# Sequence changes in a minibinder against a 16S rRNA methyltransferase

The target is the 16S rRNA (cytosine(1402)-N(4))-methyltransferase from Flavobacteriia.

Target sequence: MSGRKSFLRNFWKEKKMVGAMSPSSPFLAKKMLKSIDFKTVRVIVELGPGTGVFTRKMLEQLHPEGVLLVFELNDNFMQLLQKEFTDPRVHLIHDSAEKIGEYLAKFGYSKADVVLSSLPLANFPIELKNRILQESHNVMTDNSLYVQFQYSLNAKKSIKSMFSEVAITFTPANFPPAFVYTCKK

Starting binder sequence: MTLEEIFEMYKIMFPGMSDEKTEKYAKLALKNIEALETGDEEKIKEKEKIFLENYEEIQKYFEKFLLQ

Every structure and binding effect described here is computed, not measured.

Round 1. I6V+M13P+F62Y is expected to hurt binding, so the starting design remains the incumbent. In that design, binder I6 and M13 in helix 1 rest on target F175, M13 also meets target P176, and binder F62 in helix 3 lies against target Y151 and P176. The variant cannot be placed reliably. Valine shortens a nonpolar side chain, proline can disrupt a helix and tyrosine adds a hydroxyl, so any of the three could contribute.

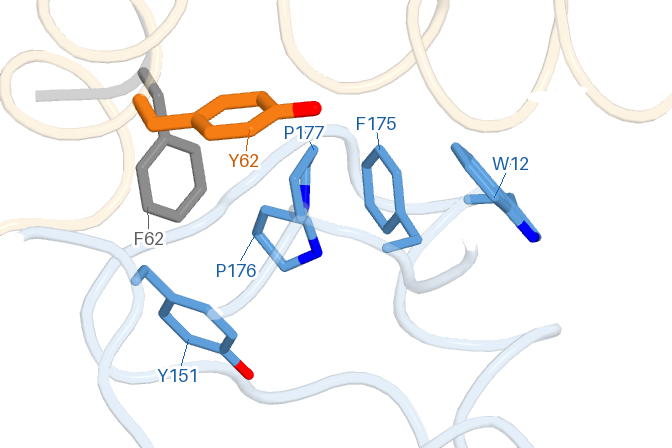
F62Y near target W12, Y151, F175, P176 and P177, with the old side chain gray, the new one orange and target residues blue. The close-ups each come from a single predicted structure, whose polar contacts are dashed; the text counts only contacts that most of the models share.

Round 2. I12L+E63K+F65M is expected to hurt and is dropped. Binder I12 only grazes target K5 and W12, as binder E63 does target N154. Binder F65 is more engaged, lying against target W12 and K15 with a backbone hydrogen bond to the latter. Losing its ring is a plausible cost, although the variant's position is too uncertain to confirm this.

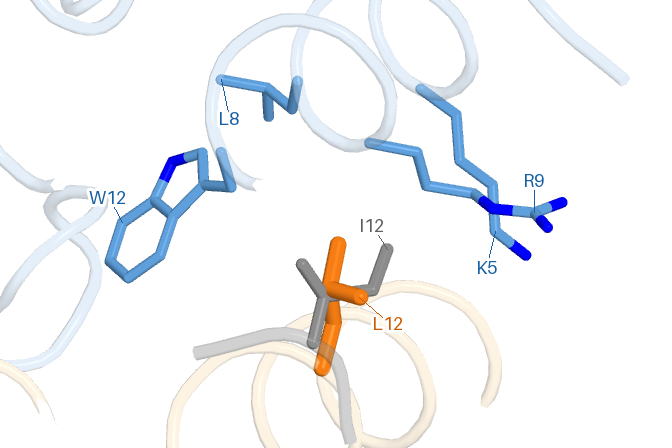
I12L beside target K5, L8, R9 and W12.

Round 3. The pair E8R+Y55F is expected to hurt. Binder E8 has no lasting contact with the target, while binder Y55 in helix 3 sits against target F170, P177 and F179. One change reverses a charge and the other removes a hydroxyl. With no dependable structure for the variant, the contacts do not explain the result, and the incumbent stays.

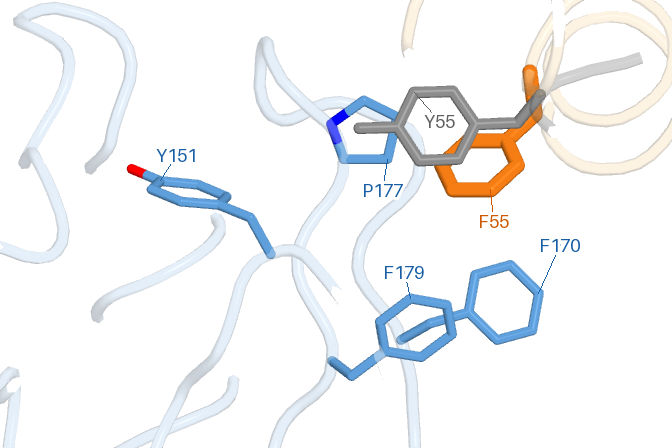
Y55F among target Y151, F170, P177 and F179.

Round 4. Y55L+F65Y+L67V is expected to hurt binding and is not kept. Leucine removes the ring that binder Y55 lays on target F170, P177 and F179, and F65Y adds a polar group near target W12 and K15. Binder L67 has no stable partner, but valine is generally less suited to a helix. How this variant sits on the target is unresolved.

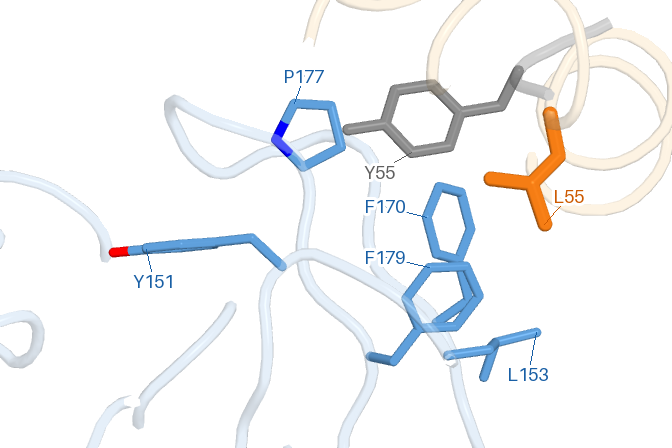
Y55L, overlaid on the earlier design's pose, with target Y151, L153, F170, P177 and F179.

Round 5. The single change Q59Y is expected to make little difference. Binder Q59 in helix 3 touches target S152, and tyrosine touches the same residue. The site appears to have room for a ring without offering it a new partner. The incumbent keeps Q59.

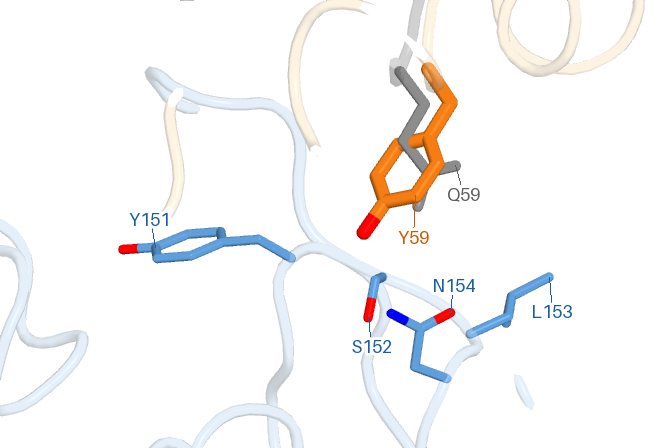
Q59Y next to target Y151, S152, L153 and N154.

Round 6. Together, A29G+F62P are expected to hurt, and neither is retained. Binder A29 in helix 2 only brushes target P172, whereas binder F62 contacts target Y151 and P176. No reliable placement emerges for the variant. Glycine makes a backbone more flexible and proline lacks the amide hydrogen used in helical bonding, so weakened helices are a reasonable inference.

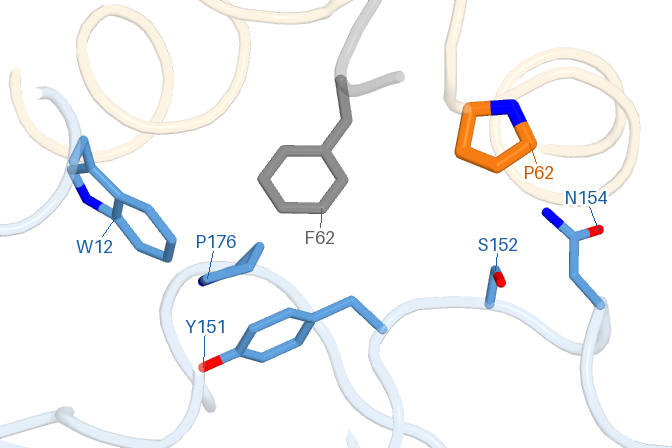
F62P, superimposed on the earlier design's pose, with target W12, Y151, S152, N154 and P176.

Round 7. M13F+L36F is expected to hurt, leaving the incumbent in place. Binder M13 fits against target F175 and P176, and binder L36 in helix 2 against target F27. Both replacements remain hydrophobic but bring larger, stiffer side chains. Crowding is possible, though the variant's contacts cannot be assigned.

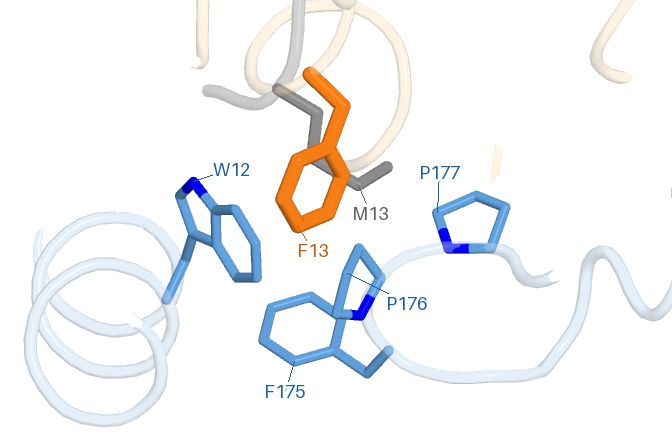
M13F with target W12, F175, P176 and P177.

Round 8. M9K+L36I is expected to help binding and becomes the incumbent. Binder M9 in helix 1 contacts target L8 and F175; lysine keeps F175, gives up L8 and forms a hydrogen bond to target S22. Its hydrocarbon stem and charged tip may suit a site with both nonpolar and polar neighbours. Binder I36 keeps the contact with target F27. The binder also shifts, and its M13 gains target M21, so the benefit cannot be traced to one change.

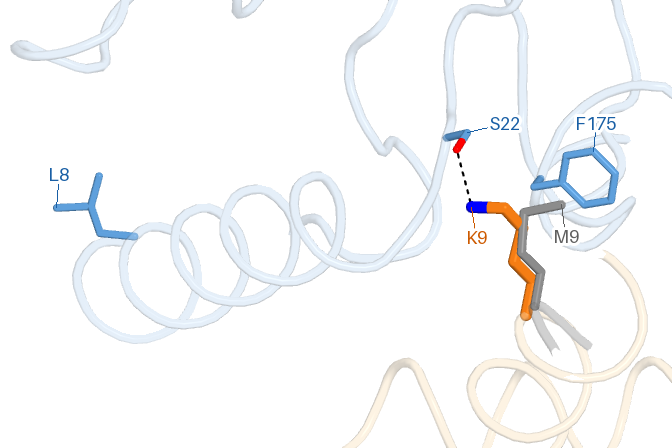
M9K with target L8, S22 and F175.

Round 9. N32Q+F51A+F65Y is expected to hurt severely and is discarded. In the incumbent, binder N32 meets target P172, binder F51 spans target F170, P172 and P177, and binder F65 now lies on target M17. The variant has no trustworthy placement. Cutting F51 back to a methyl group probably empties a hydrophobic site, but the other two changes may share the cost.

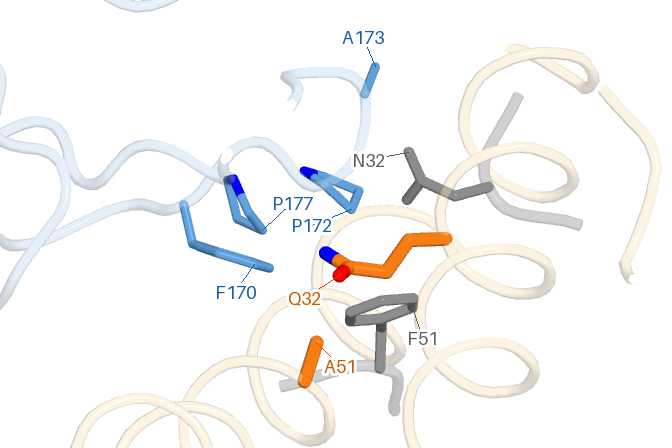
N32Q and F51A near target F170, P172, A173 and P177.

Round 10. On its own, E48Y is expected to hurt greatly. Binder E48 in helix 3 forms a salt bridge with target K31 and leans on target P172. Tyrosine cannot supply the negative charge and needs more room, either of which could explain why the variant finds no well-defined position. E48 is retained.

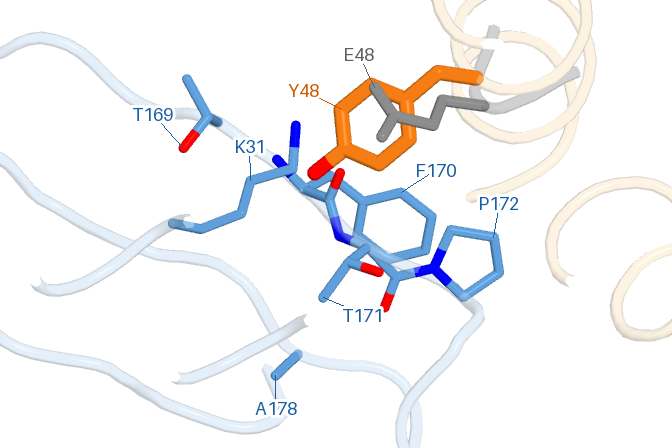
E48Y, laid over the earlier design's pose, with target K31, F170, P172 and neighbouring residues.

Round 11. A29S+N32A+I58Y is expected to help, and all three changes carry forward. Where binder A29 scarcely reaches target P172, serine forms a hydrogen bond to its backbone and also contacts target F175. Binder A32 keeps target P172 with a smaller side chain. Binder I58 has no steady partner, but tyrosine reaches target P177, which binder Y55 relinquishes. Aromatic rings often stack well on proline, so both the ring and the hydrogen bond are plausible contributors.

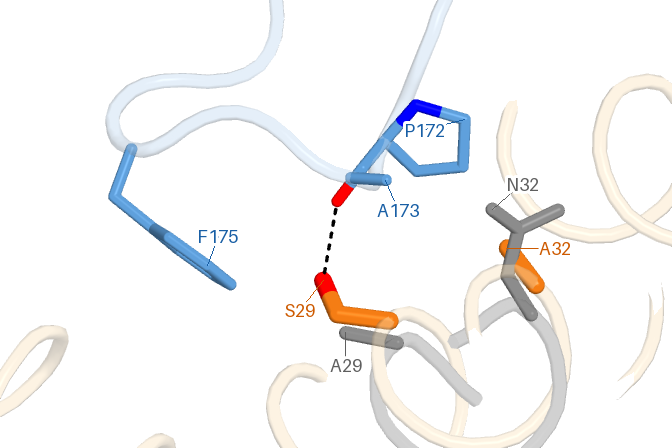
A29S and N32A beside target P172, A173 and F175.

Round 12. F62L is expected to help binding and enters the incumbent. Binder F62 contacts target Y151 and P176, while leucine keeps Y151 and exchanges P176 for target S152. As the only change, it accounts for the gain. A smaller, branched side chain may fit this target loop more comfortably than a flat ring does.

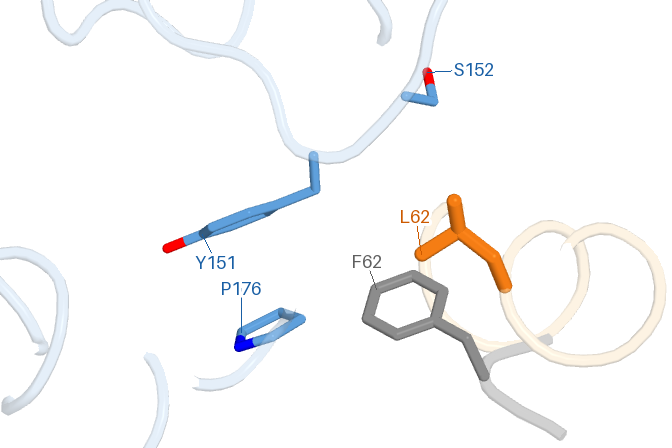
F62L with target Y151, S152 and P176.

Round 13. M13K+L62M+L66T is expected to hurt substantially, so the incumbent stands. Binder K13 keeps target P176 and forms a hydrogen bond to target S22, but loses methionine's contact with target F175. Binder M62 holds target Y151 without S152, and L66T removes faint contacts with target N123, Y151 and S152. The binder also moves. The new hydrogen bond apparently cannot offset the packing lost across these sites.

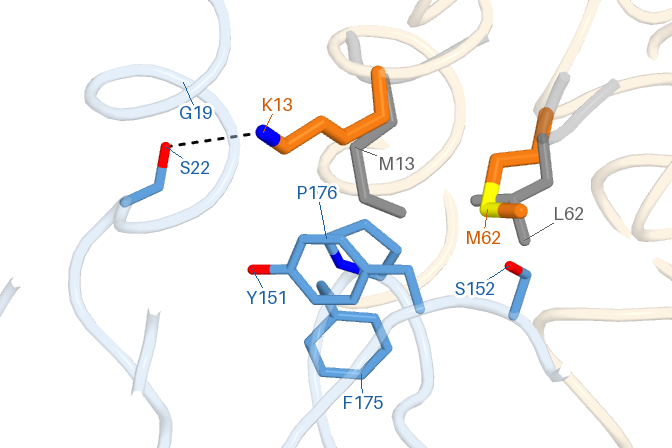
M13K and L62M, with the old binder overlaid on the new pose, near target S22, Y151, S152, F175 and P176.

Round 14. Y10F+L52R is expected to hurt markedly and is rejected. Both positions keep their partners: target F175 and P177 for binder residue 10, and target F170 and F179 for binder residue 52. The binder shifts, however, parting its S29 from target F175 and its E48 from target F170. Putting a charge where leucine covers two phenylalanines is a likely cost, though it is not tested alone.

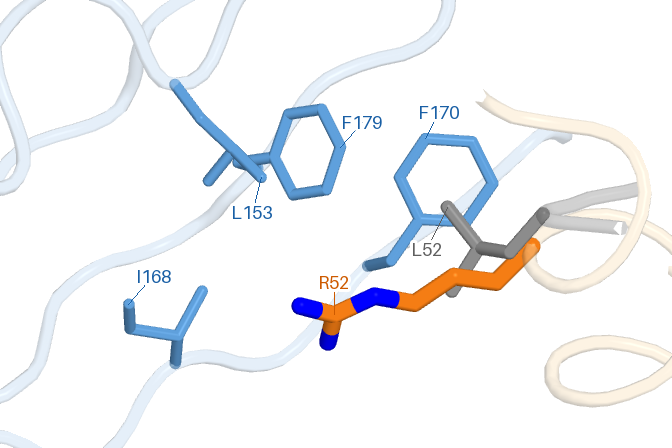
L52R among target L153, I168, F170 and F179.

Round 15. S29V+Y55F is expected to hurt, and neither change is adopted. Binder V29 still touches target F175 but has no hydroxyl for the hydrogen bond to the backbone of target P172. Binder F55 keeps target F179, while binder L62 moves from target S152 to P176. Each change removes a hydroxyl, and this round cannot tell which loss matters.

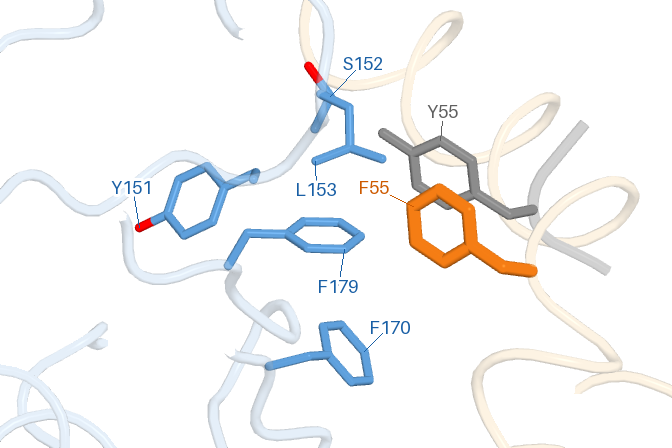
Y55F with target Y151, S152, L153, F170 and F179.

Round 16. Y10F+M13L+S29V is expected to leave binding about the same, and the incumbent is kept. Binder F10 preserves the contacts with target F175 and P177, and binder L13 those with target F175 and P176. Binder V29 loses the hydrogen bond but rests on target P172 and F175, and binder F65 gains target Y151. The bond thus seems dispensable in this combination, which points tentatively to Y55F in round 15. Tolerance of Y10F likewise casts suspicion on L52R in round 14.

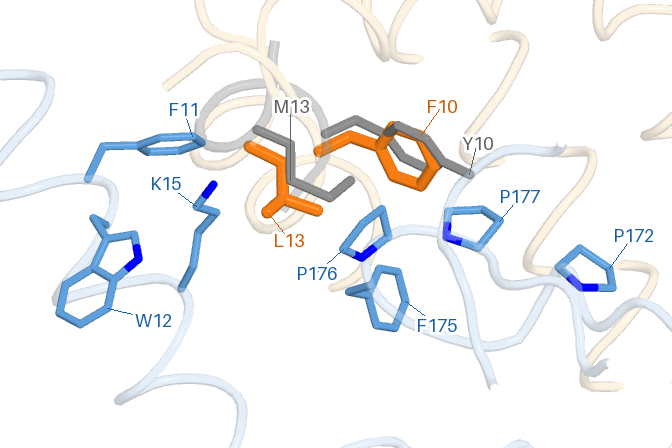
M13L and Y10F near target F11, W12, K15, P172, F175, P176 and P177.

Round 17. M13L+L52W is expected to hurt sharply and is not carried forward. Binder L13 again keeps target F175 and P176. Binder W52 retains target F179 but trades F170 for target L153, and binder E48 also loses target F170. A new salt bridge from binder E41 to target K34 does not compensate. Since M13L is tolerated in round 16, the bulk of tryptophan is the likelier cause.

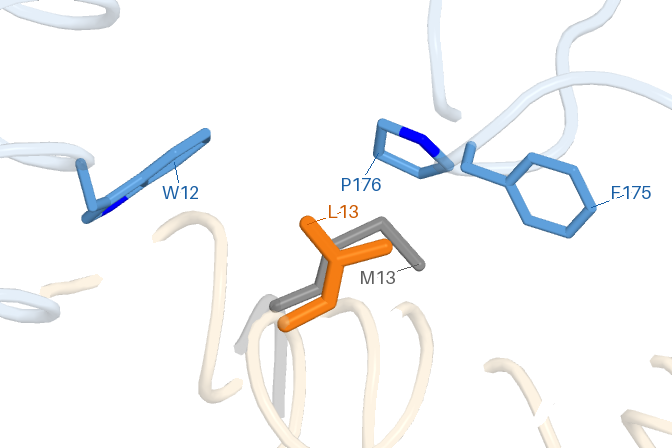
M13L beside target W12, F175 and P176.

The best design is the incumbent from round 12, which carries M9K+A29S+N32A+L36I+I58Y+F62L. It is predicted to bind far better than the starting design, and its interface is modelled with confidence.

Final binder sequence: MTLEEIFEKYKIMFPGMSDEKTEKYAKLSLKAIEAIETGDEEKIKEKEKIFLENYEEYQKYLEKFLLQ

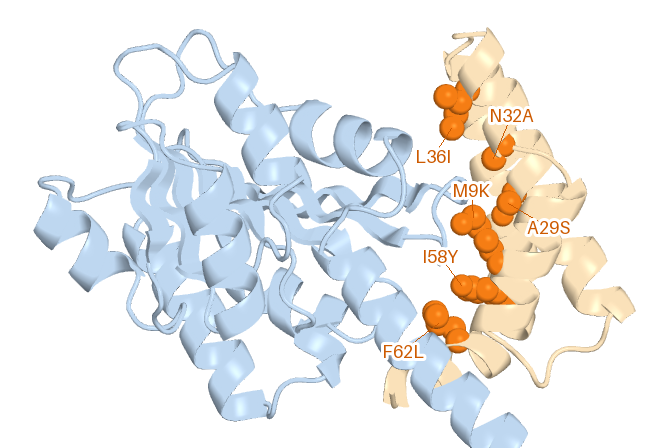
The final complex, with the target pale blue, the binder pale orange and side chains that differ from the start as orange spheres.

The predictions favor a largely hydrophobic surface fitted around the target's loop from P172 to P177 and its strand residues F170 and F179. Binder M1, I6, K9, Y10, M13, S29 and I33 surround target F175, while binder I33 and I36 cover target F27. On helix 3, the preferred side chains are aromatic at 51, 55 and 58, which together meet target F170, P172, P177 and F179, and medium-sized and aliphatic at 52. Single changes give the firmest support to glutamate at binder position 48, paired with target K31, and to leucine over phenylalanine at 62, against target Y151 and S152. Lysine at binder position 9, small residues at 29 and 32, isoleucine at 36 and tyrosine at 58 are supported only in combination.

The predictions disfavor exchanging the binder's charge at 48 for tyrosine. With less certainty, because the changes come in groups, they also disfavor alanine at 51, arginine or tryptophan at 52, loss of tyrosine at 55, lysine or phenylalanine at 13, and proline or glycine in the helices. An added hydrogen bond or salt bridge is not expected to rescue a design that gives up close packing on the target's phenylalanines.